The site on ribosomal RNA large subunit methyltransferase H, a bacterial enzyme, poses a problem of mixed chemistry. Aromatic and aliphatic side chains on its helices lie beside charged ones, and an adjoining loop offers backbone hydrogen-bonding groups. A binder has to cover the greasy surface without leaving polar groups buried and unpaired.

The target sequence is: MKPLRLIAVGQVRTPYFREACAHYLTAVRRYLPAEEILARDGKSADPARRKAEEAKAVLAALAPRDFVVVLDEHGPSLPSTELAALLKKRIEDPGRAPAFVIGGPFGLDKAVLDRADRLLALGPGTLPHELARVVLYEQLYRAASINAGAPYHH

The starting binder, an 87-residue miniprotein, is: GFSFDEVVRELIRELVKYLAAAAARAAAGGSSSSFYLLLDESDASLTLRSAPSPPSSVSSVRGQGATEEDIDEMVRRYMEARRKADQ

Folding the sequences together gives this model.
């Protein structure tokens, strides 16, 4: 089984959010193999150039056959059960490994959005980028738990 | 480091703070929508929703006006639901 890949731009700076991402990634790993790939922050002061630099790093981390889910506020929001079904289908697909992509403070360049097989929104409006990363990891943990079929009682 | 309980509390606090800000922005644009953090205790799912009122079958915290007690109760319920889901 190929690992779930989480491609994120830059490190989380806020200590509580960094610990939250670590806790939820560890929790996901109890159910399925997962790896986090940190794409390097862009260095340009110009937002457009910074996003283009970050896009190169994100795209370089992706394989041509990856099933790419990009976090974007304009994508659909999915209930936990639908996200779980999406994750299960893609983990079980021998041909296309799932990769979730989340941008930095300036968002993602069009090149990354154009690569996406699917767009996903995490809620109403635009979450601050570090909070969005925590929410994504929590949602993936929730999805993996659902797929494991952990009943409350038999 | 921080315990998972501490991390969850800060996550929930920041989500509630985000929802309060979203409600303020919506009000400035003429909308009267309320914004909720919803917990479905049956599967430990957290959801952000804009709605006139919360569903009565789930635990909720409204973004605007939430107290620390509201946050602490949501944390307690989330941790209990998560424990059951992970059994």
């Amino acid at each position: 089984m190929k690992p779930l890949r989480l491609i994120a731009v830059g490190q989380v700076r806020t200590p509580y959010f960094r610990e939250a991402c670590a806790h939820y990634l560890t929790a996901v790993r109890r159910y399925l193999p997962a790896e986090e790939i940190l794409a390097r922050d862009g260095k340009s002061a110009d937002p457009a150039r910074r996003k283009a630099e970050e896009a190169k790093a994100v795209l370089a981390a992706l394989a041509p056959r990856d099933f790419v889910v990009v976090l974007d506020e304009h994508g659909p929001s999915l209930p936990s059960t639908e996200l779980a079904a999406l994750l299960k289908k893609r983990i079980e697909d021998p041909g296309r490994a799932p990769a979730f992509v989340i941008g930095g403070p300036f968002g993602l360049d069009k090149a990354v959005l154009d690569r996406a097989d699917r767009l996903l929104a995490l809620g109403p409006g635009t979450l601050p980028h570090e909070l969005a990363r925590v929410v994504l990891y929590e949602q993936l943990y929730r999805a993996a738990s659902i797929n494991a079929g952990a009943p409350y009682h038999h | 480091g921080f315990s998972f309980d501490e991390v969850v509390r800060e996550l929930i606090r920041e989500l509630v703070k985000y929802l309060a800000a979203a409600a303020a922005r919506a009000a400035a644009g003429g909308s009267s929508s309320s914004f909720y953090l919803l917990l479905d205790e049956s599967d430990a799912s957290l959801t952000l929703r804009s709605a006139p009122s919360p569903p009565s079958s789930v635990s909720s915290v409204r973004g605007q006006g939430a107290t620390e007690e509201d946050i602490d109760e949501m944390v307690r319920r989330y941790m209990e639901a998560r424990r059951k889901a992970d059994q």

All structures and changes in binding here come from computation, not experiment. Each candidate is built on the running best and compared with it, and substitutions always refer to the binder.

The first candidate combines V8S and E41M. Val8, in the binder's first helix, grazes the target's Tyr24, while Glu41, in a loop, has no consistent partner. The pair ranks much lower, and the binder cannot be placed reliably. Serine may weaken the helix, but the two effects cannot be separated.

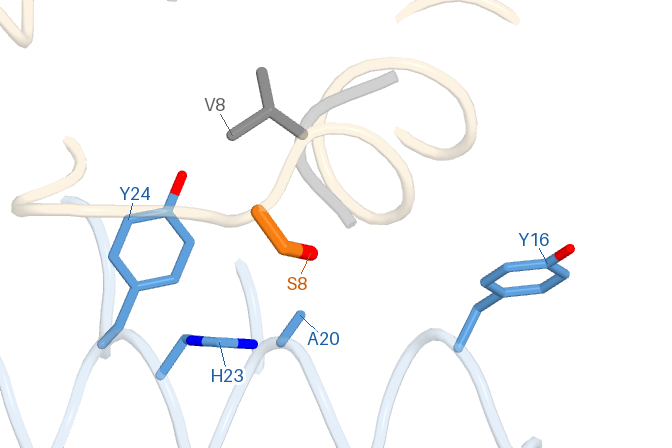
V8S, overlaid on the earlier pose near Tyr16, Ala20, His23 and Tyr24, with the old side chain gray, the new one orange and target residues blue. Dashes in these pictures mark polar contacts in a single prediction; the text follows the consensus of the predictions, so the two can differ.

Y18R replaces a first-helix tyrosine that hydrogen-bonds to the backbone of target Pro124 and lies against Thr126, Leu127 and Pro128. This is computed to be unfavorable, and the pose becomes uncertain. A flexible, charged arginine is probably a poor stand-in for a flat ring on this loop.

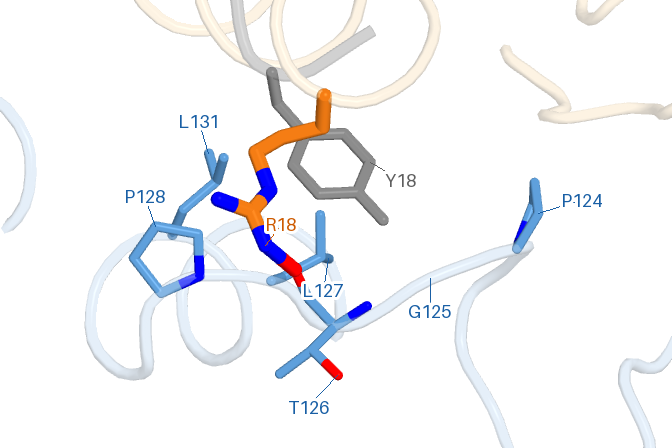
Y18R beside the target's Pro124 to Pro128 loop and Leu131.

In the same helix, E10H changes a glutamate resting on the target's Tyr16. The ranking is essentially unchanged, so Glu10 stays. Histidine reaches target Phe17 as well as Tyr16, but the extra contact brings no evident gain.

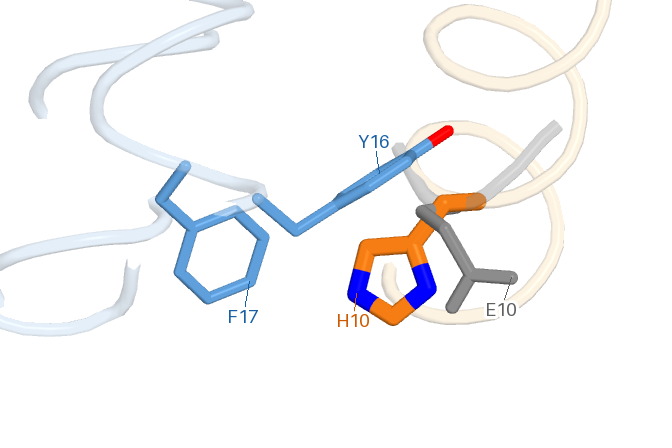
E10H with target Tyr16 and Phe17.

Next come V7L and L46H. Val7 sits against Glu19, Ala20 and His23 of the target, and Leu46, in the binder's second strand, makes a backbone hydrogen bond to target Gln139. The candidate ranks far worse and yields no dependable pose. Leucine might crowd the helix contact, or histidine might disturb the strand.

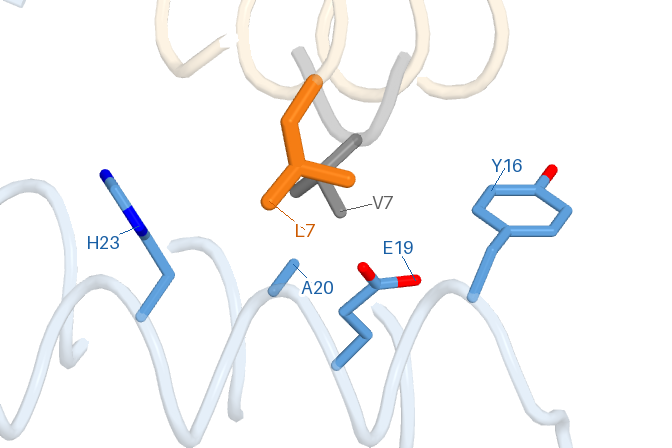
V7L among target Tyr16, Glu19, Ala20 and His23.

R82Y and D86Q remove charges from the binder's second helix. Arg82 pairs with target Glu138 and touches Tyr141, though it lies near the like charge of Arg142; Asp86 pairs with target Arg30 and hydrogen-bonds to Tyr141. Together they rank lower. The placement is too uncertain to read, but the lost salt bridges are a plausible cause.

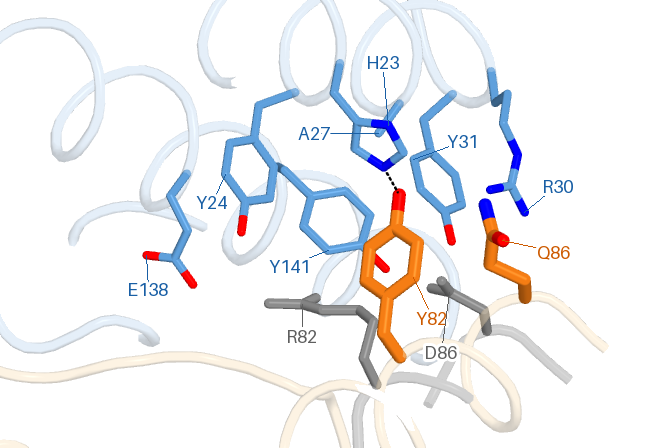
R82Y and D86Q near target His23, Tyr24, Ala27, Arg30, Tyr31, Glu138 and Tyr141.

Q87D puts an acid at the binder's C-terminus, where glutamine only brushes the target's Pro151. It ranks worse, without a trustworthy pose. So marginal a contact does not explain the result.

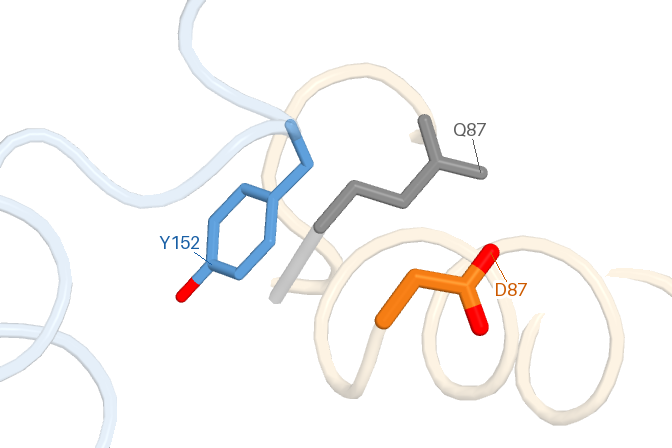
Q87D with target Tyr152.

Another candidate pairs L11F with L46V. Leu11, in the first helix, contacts the target's Tyr24 and Val134, and Leu46 holds the backbone bond to Gln139. The combination is computed to be unfavorable. No clear binding geometry emerges, and either substitution could be responsible.

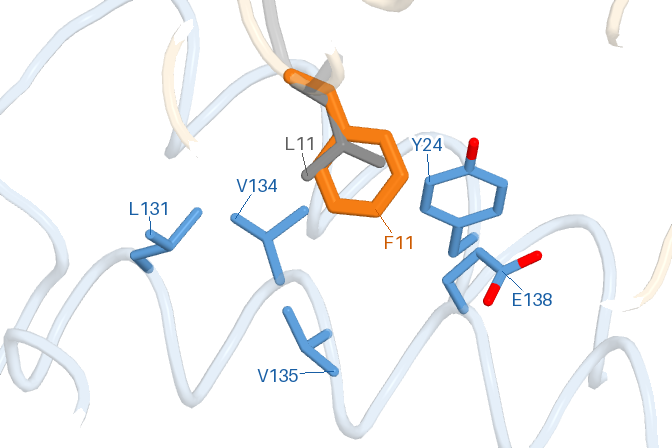
L11F facing target Tyr24, Leu131, Val134, Val135 and Glu138.

L11F is then made alone, again replacing the leucine that meets target Tyr24 and Val134. The modelled interface improves greatly, and this becomes the running best. Phenylalanine keeps both partners and adds Leu131, Val135 and Glu138, apparently filling a largely hydrophobic hollow that leucine only partly occupies. The binder's Glu14 also gains a hydrogen bond to target Tyr16, and its Tyr18 gains one to the Thr126 backbone. By implication, L46V is the liability in the previous pair.

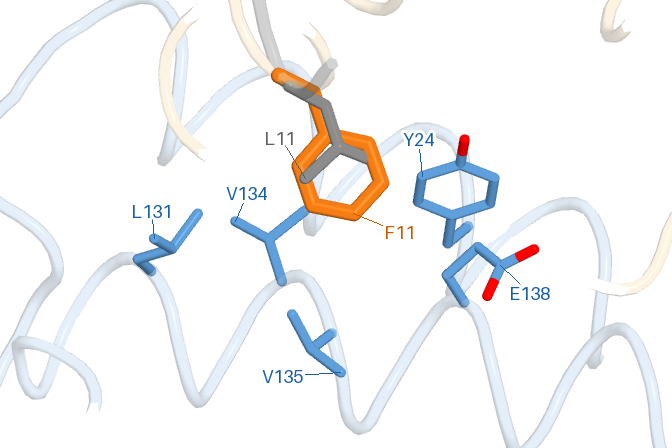
L11F on its own, with target Tyr24, Leu131, Val134, Val135 and Glu138.

E10H returns on the Phe11 background, where Glu10 still leans on the target's Tyr16. It ranks higher and is carried forward. Histidine again touches Tyr16 and Phe17, while the binder's Glu14 lets go of Tyr16. A ring may suit this aromatic patch, but the same contacts earned nothing earlier, so the benefit seems to depend on context.

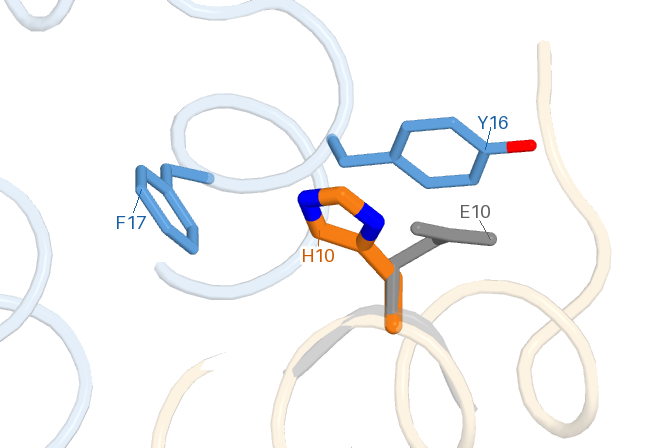
E10H in the Phe11 design, beside target Tyr16 and Phe17.

V8I adds a methyl group to the valine that skims target Tyr24. The candidate ranks much lower. Isoleucine makes no more of that contact, while the binder's Phe4 loses Tyr24 and its Ser45 loses a hydrogen bond to target Ser80. Position 8 may matter through the binder's own packing, which would also fit the earlier serine result.

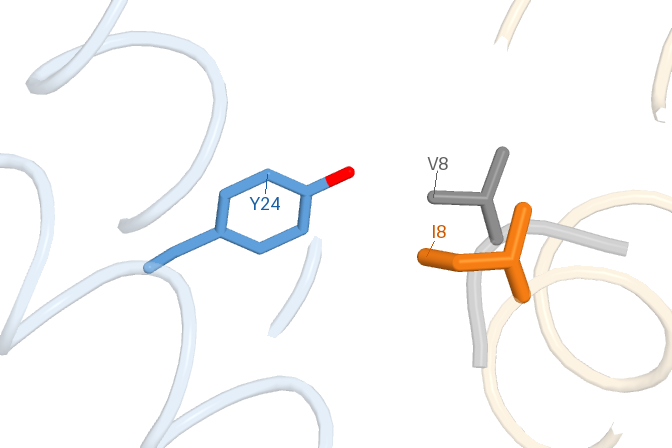
V8I next to target Tyr24.

L46V is now coupled with R82L. Leu46 still bonds to target Gln139, and Arg82 at this stage lies against Tyr141 and hydrogen-bonds to it. The modelled interface deteriorates sharply. Valine keeps the backbone bond, but Leu82 makes only glancing contact with Tyr141 and Arg142. The binder's Phe11 also loses target Tyr24, and its Tyr18 and Asp86 lose bonds to Thr126 and Tyr31. Both substitutions may contribute to this widespread loosening.

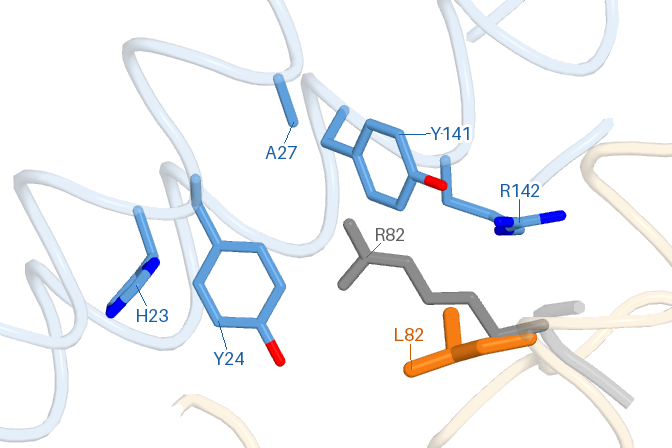
R82L near target His23, Tyr24, Ala27, Tyr141 and Arg142.

Y18V shortens the side chain that covers the target's Thr126 to Pro128 and bonds to the backbone of Pro124 and Thr126. It is computed to be strongly unfavorable. Valine reaches only Leu127 and cannot make those hydrogen bonds. Taken with the arginine result, this suggests that the loop needs tyrosine's combination of ring and hydroxyl.

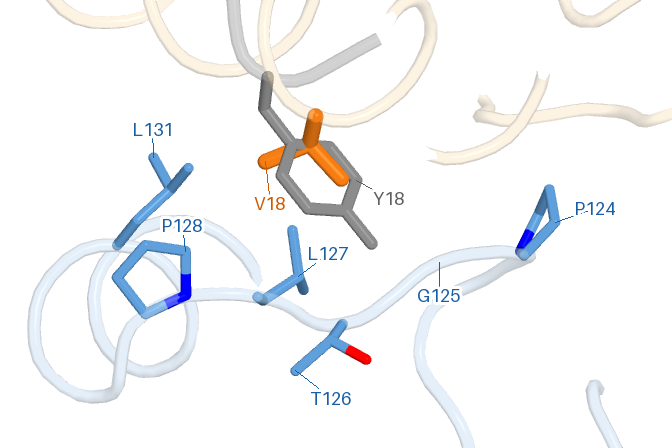
Y18V against the target's Pro124 to Pro128 loop and Leu131.

Y78R and R82Y exchange residues along the second helix, where Tyr78 hydrogen-bonds to target Tyr24 and Glu138 and Arg82 engages Tyr141. The swap ranks far worse. Arg78 keeps the Tyr24 bond and forms a salt bridge with Glu138, but Tyr82 only grazes His23, Tyr24 and Tyr141, and the binder's Phe4, Tyr18 and Ser45 shed contacts. The new ion pair seems not to offset these losses.

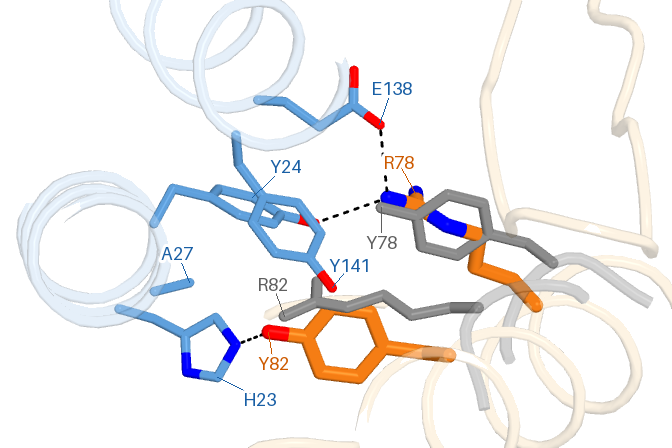
Y78R and R82Y with target His23, Tyr24, Ala27, Glu138 and Tyr141.

F2Y and Y78A follow. Phe2, in the N-terminal loop, rests on the target's Pro15, Tyr16 and Glu19, and Tyr78 bonds to Tyr24 and Glu138. This candidate ranks better and becomes the running best. Tyr2 keeps Tyr16 and Glu19 and makes a backbone hydrogen bond to His23, whereas Ala78 has no lasting contact. The first helix appears to resettle: Phe4 gains target Ala27, Val7 trades Glu19 for Tyr24 and a backbone bond to Tyr16, and His10 leaves Phe17. Ser45 loses its Ser80 bond here too, so that bond looks dispensable. Removing Tyr78 may make room for the shift, though neither substitution can be credited alone.

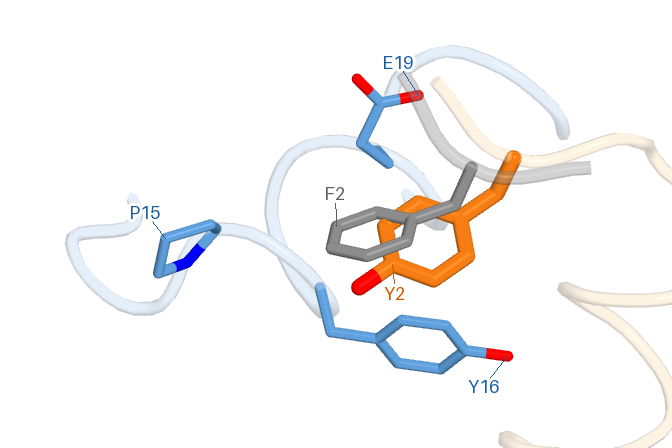
F2Y beside target Pro15, Tyr16 and Glu19.

S3A is combined with D86E. Ser3 lightly touches the target's His23, while Asp86 now hydrogen-bonds to Tyr31, Tyr141 and Ser145 and pairs with Arg142. The result ranks much lower. Neither new residue holds a steady contact, and Phe4 and Val7 give up their recent gains. Glutamate may be too long for the polar network, although losing Ser3, which could cap the first helix, may also matter.

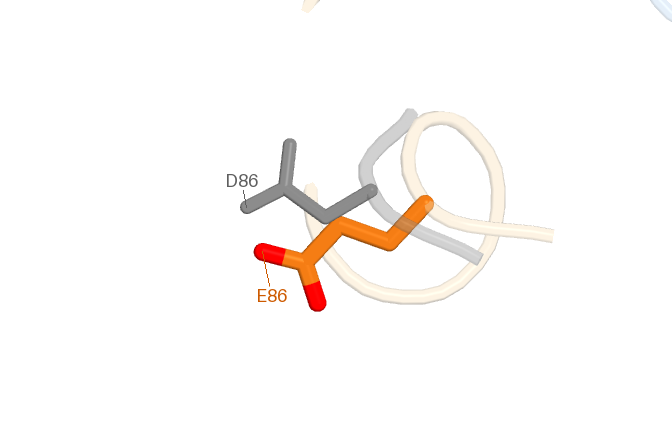
D86E, with the old binder overlaid on the new pose and no target residue close enough to draw.

F11L restores leucine in place of the ring that spans target Tyr24, Leu131, Val134, Val135 and Glu138. The modelled interface deteriorates severely. Leucine retains only Tyr24 and Val134, and the binder's Phe4, Val7 and Arg82 lose contacts too. This supports the idea that Phe11 anchors the surrounding interface.

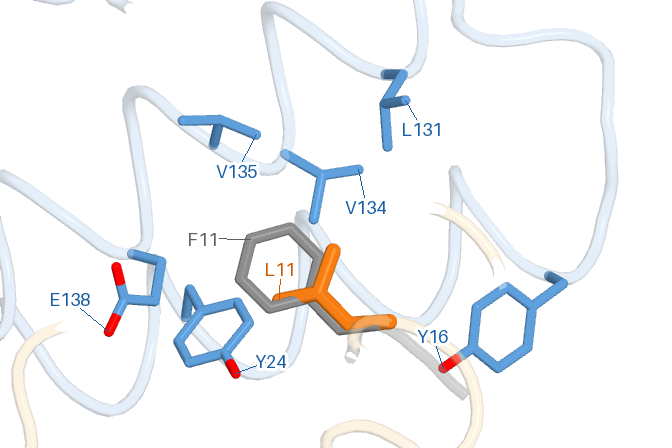
F11L with target Tyr16, Tyr24, Leu131, Val134, Val135 and Glu138.

L46I exchanges the strand leucine, whose backbone bonds to target Gln139, for its isomer. It ranks far lower. The bond survives, and neighboring Ser45 loses contact with target Arg142, which hardly explains so large a drop. Since candidates carrying histidine or valine here also rank lower, leucine's particular shape may be needed to seat the strand.

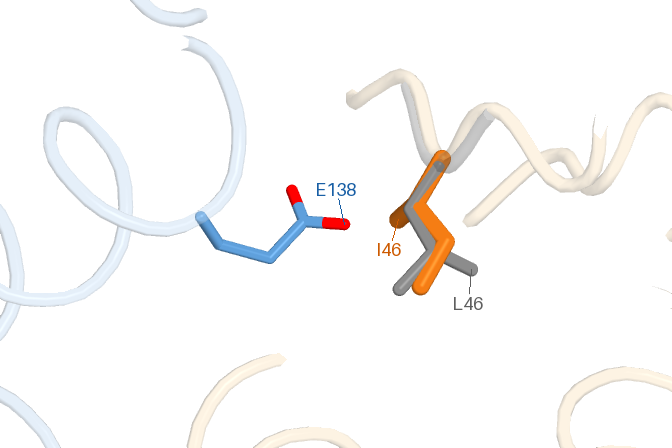
L46I near target Glu138.

The best design overall carries F2Y, E10H, L11F and Y78A. It ranks far above the starting binder, and its interface is predicted with confidence.

Its sequence is: GYSFDEVVRHFIRELVKYLAAAAARAAAGGSSSSFYLLLDESDASLTLRSAPSPPSSVSSVRGQGATEEDIDEMVRRAMEARRKADQ

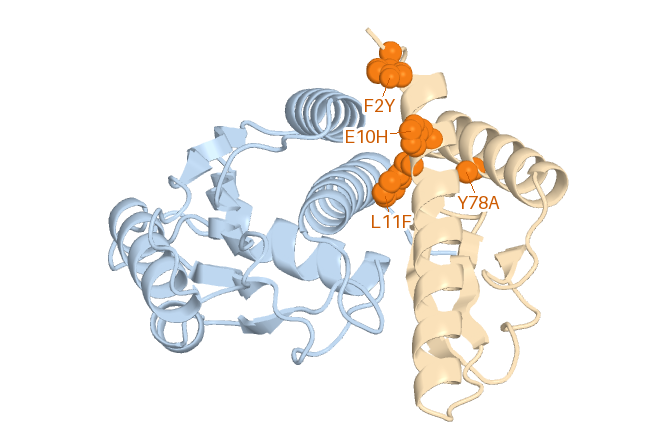
The final complex, with the target pale blue, the binder pale orange and the side chains that differ from the start as orange spheres.

The predictions favor a binder with two aromatic anchors on its first helix: phenylalanine at 11, filling the hollow between target Tyr24 and the Leu131 to Glu138 helix, and tyrosine at 18, covering the target loop and bonding to its backbone. Around them, Tyr2, Phe4, Val7 and His10 cover the target's Tyr16 to Ala27 stretch. The polar edge appears to suit a short acid at binder position 86, among target Tyr31, Tyr141, Arg142 and Ser145, and arginine at 82, although both were changed only in pairs. Alanine is acceptable at 78, at least alongside Tyr2. The models argue against shrinking either anchor, putting arginine at 18 or aspartate at 87, and replacing Val8 or Leu46, where even conservative substitutions carry a large predicted cost despite little side-chain contact with the target.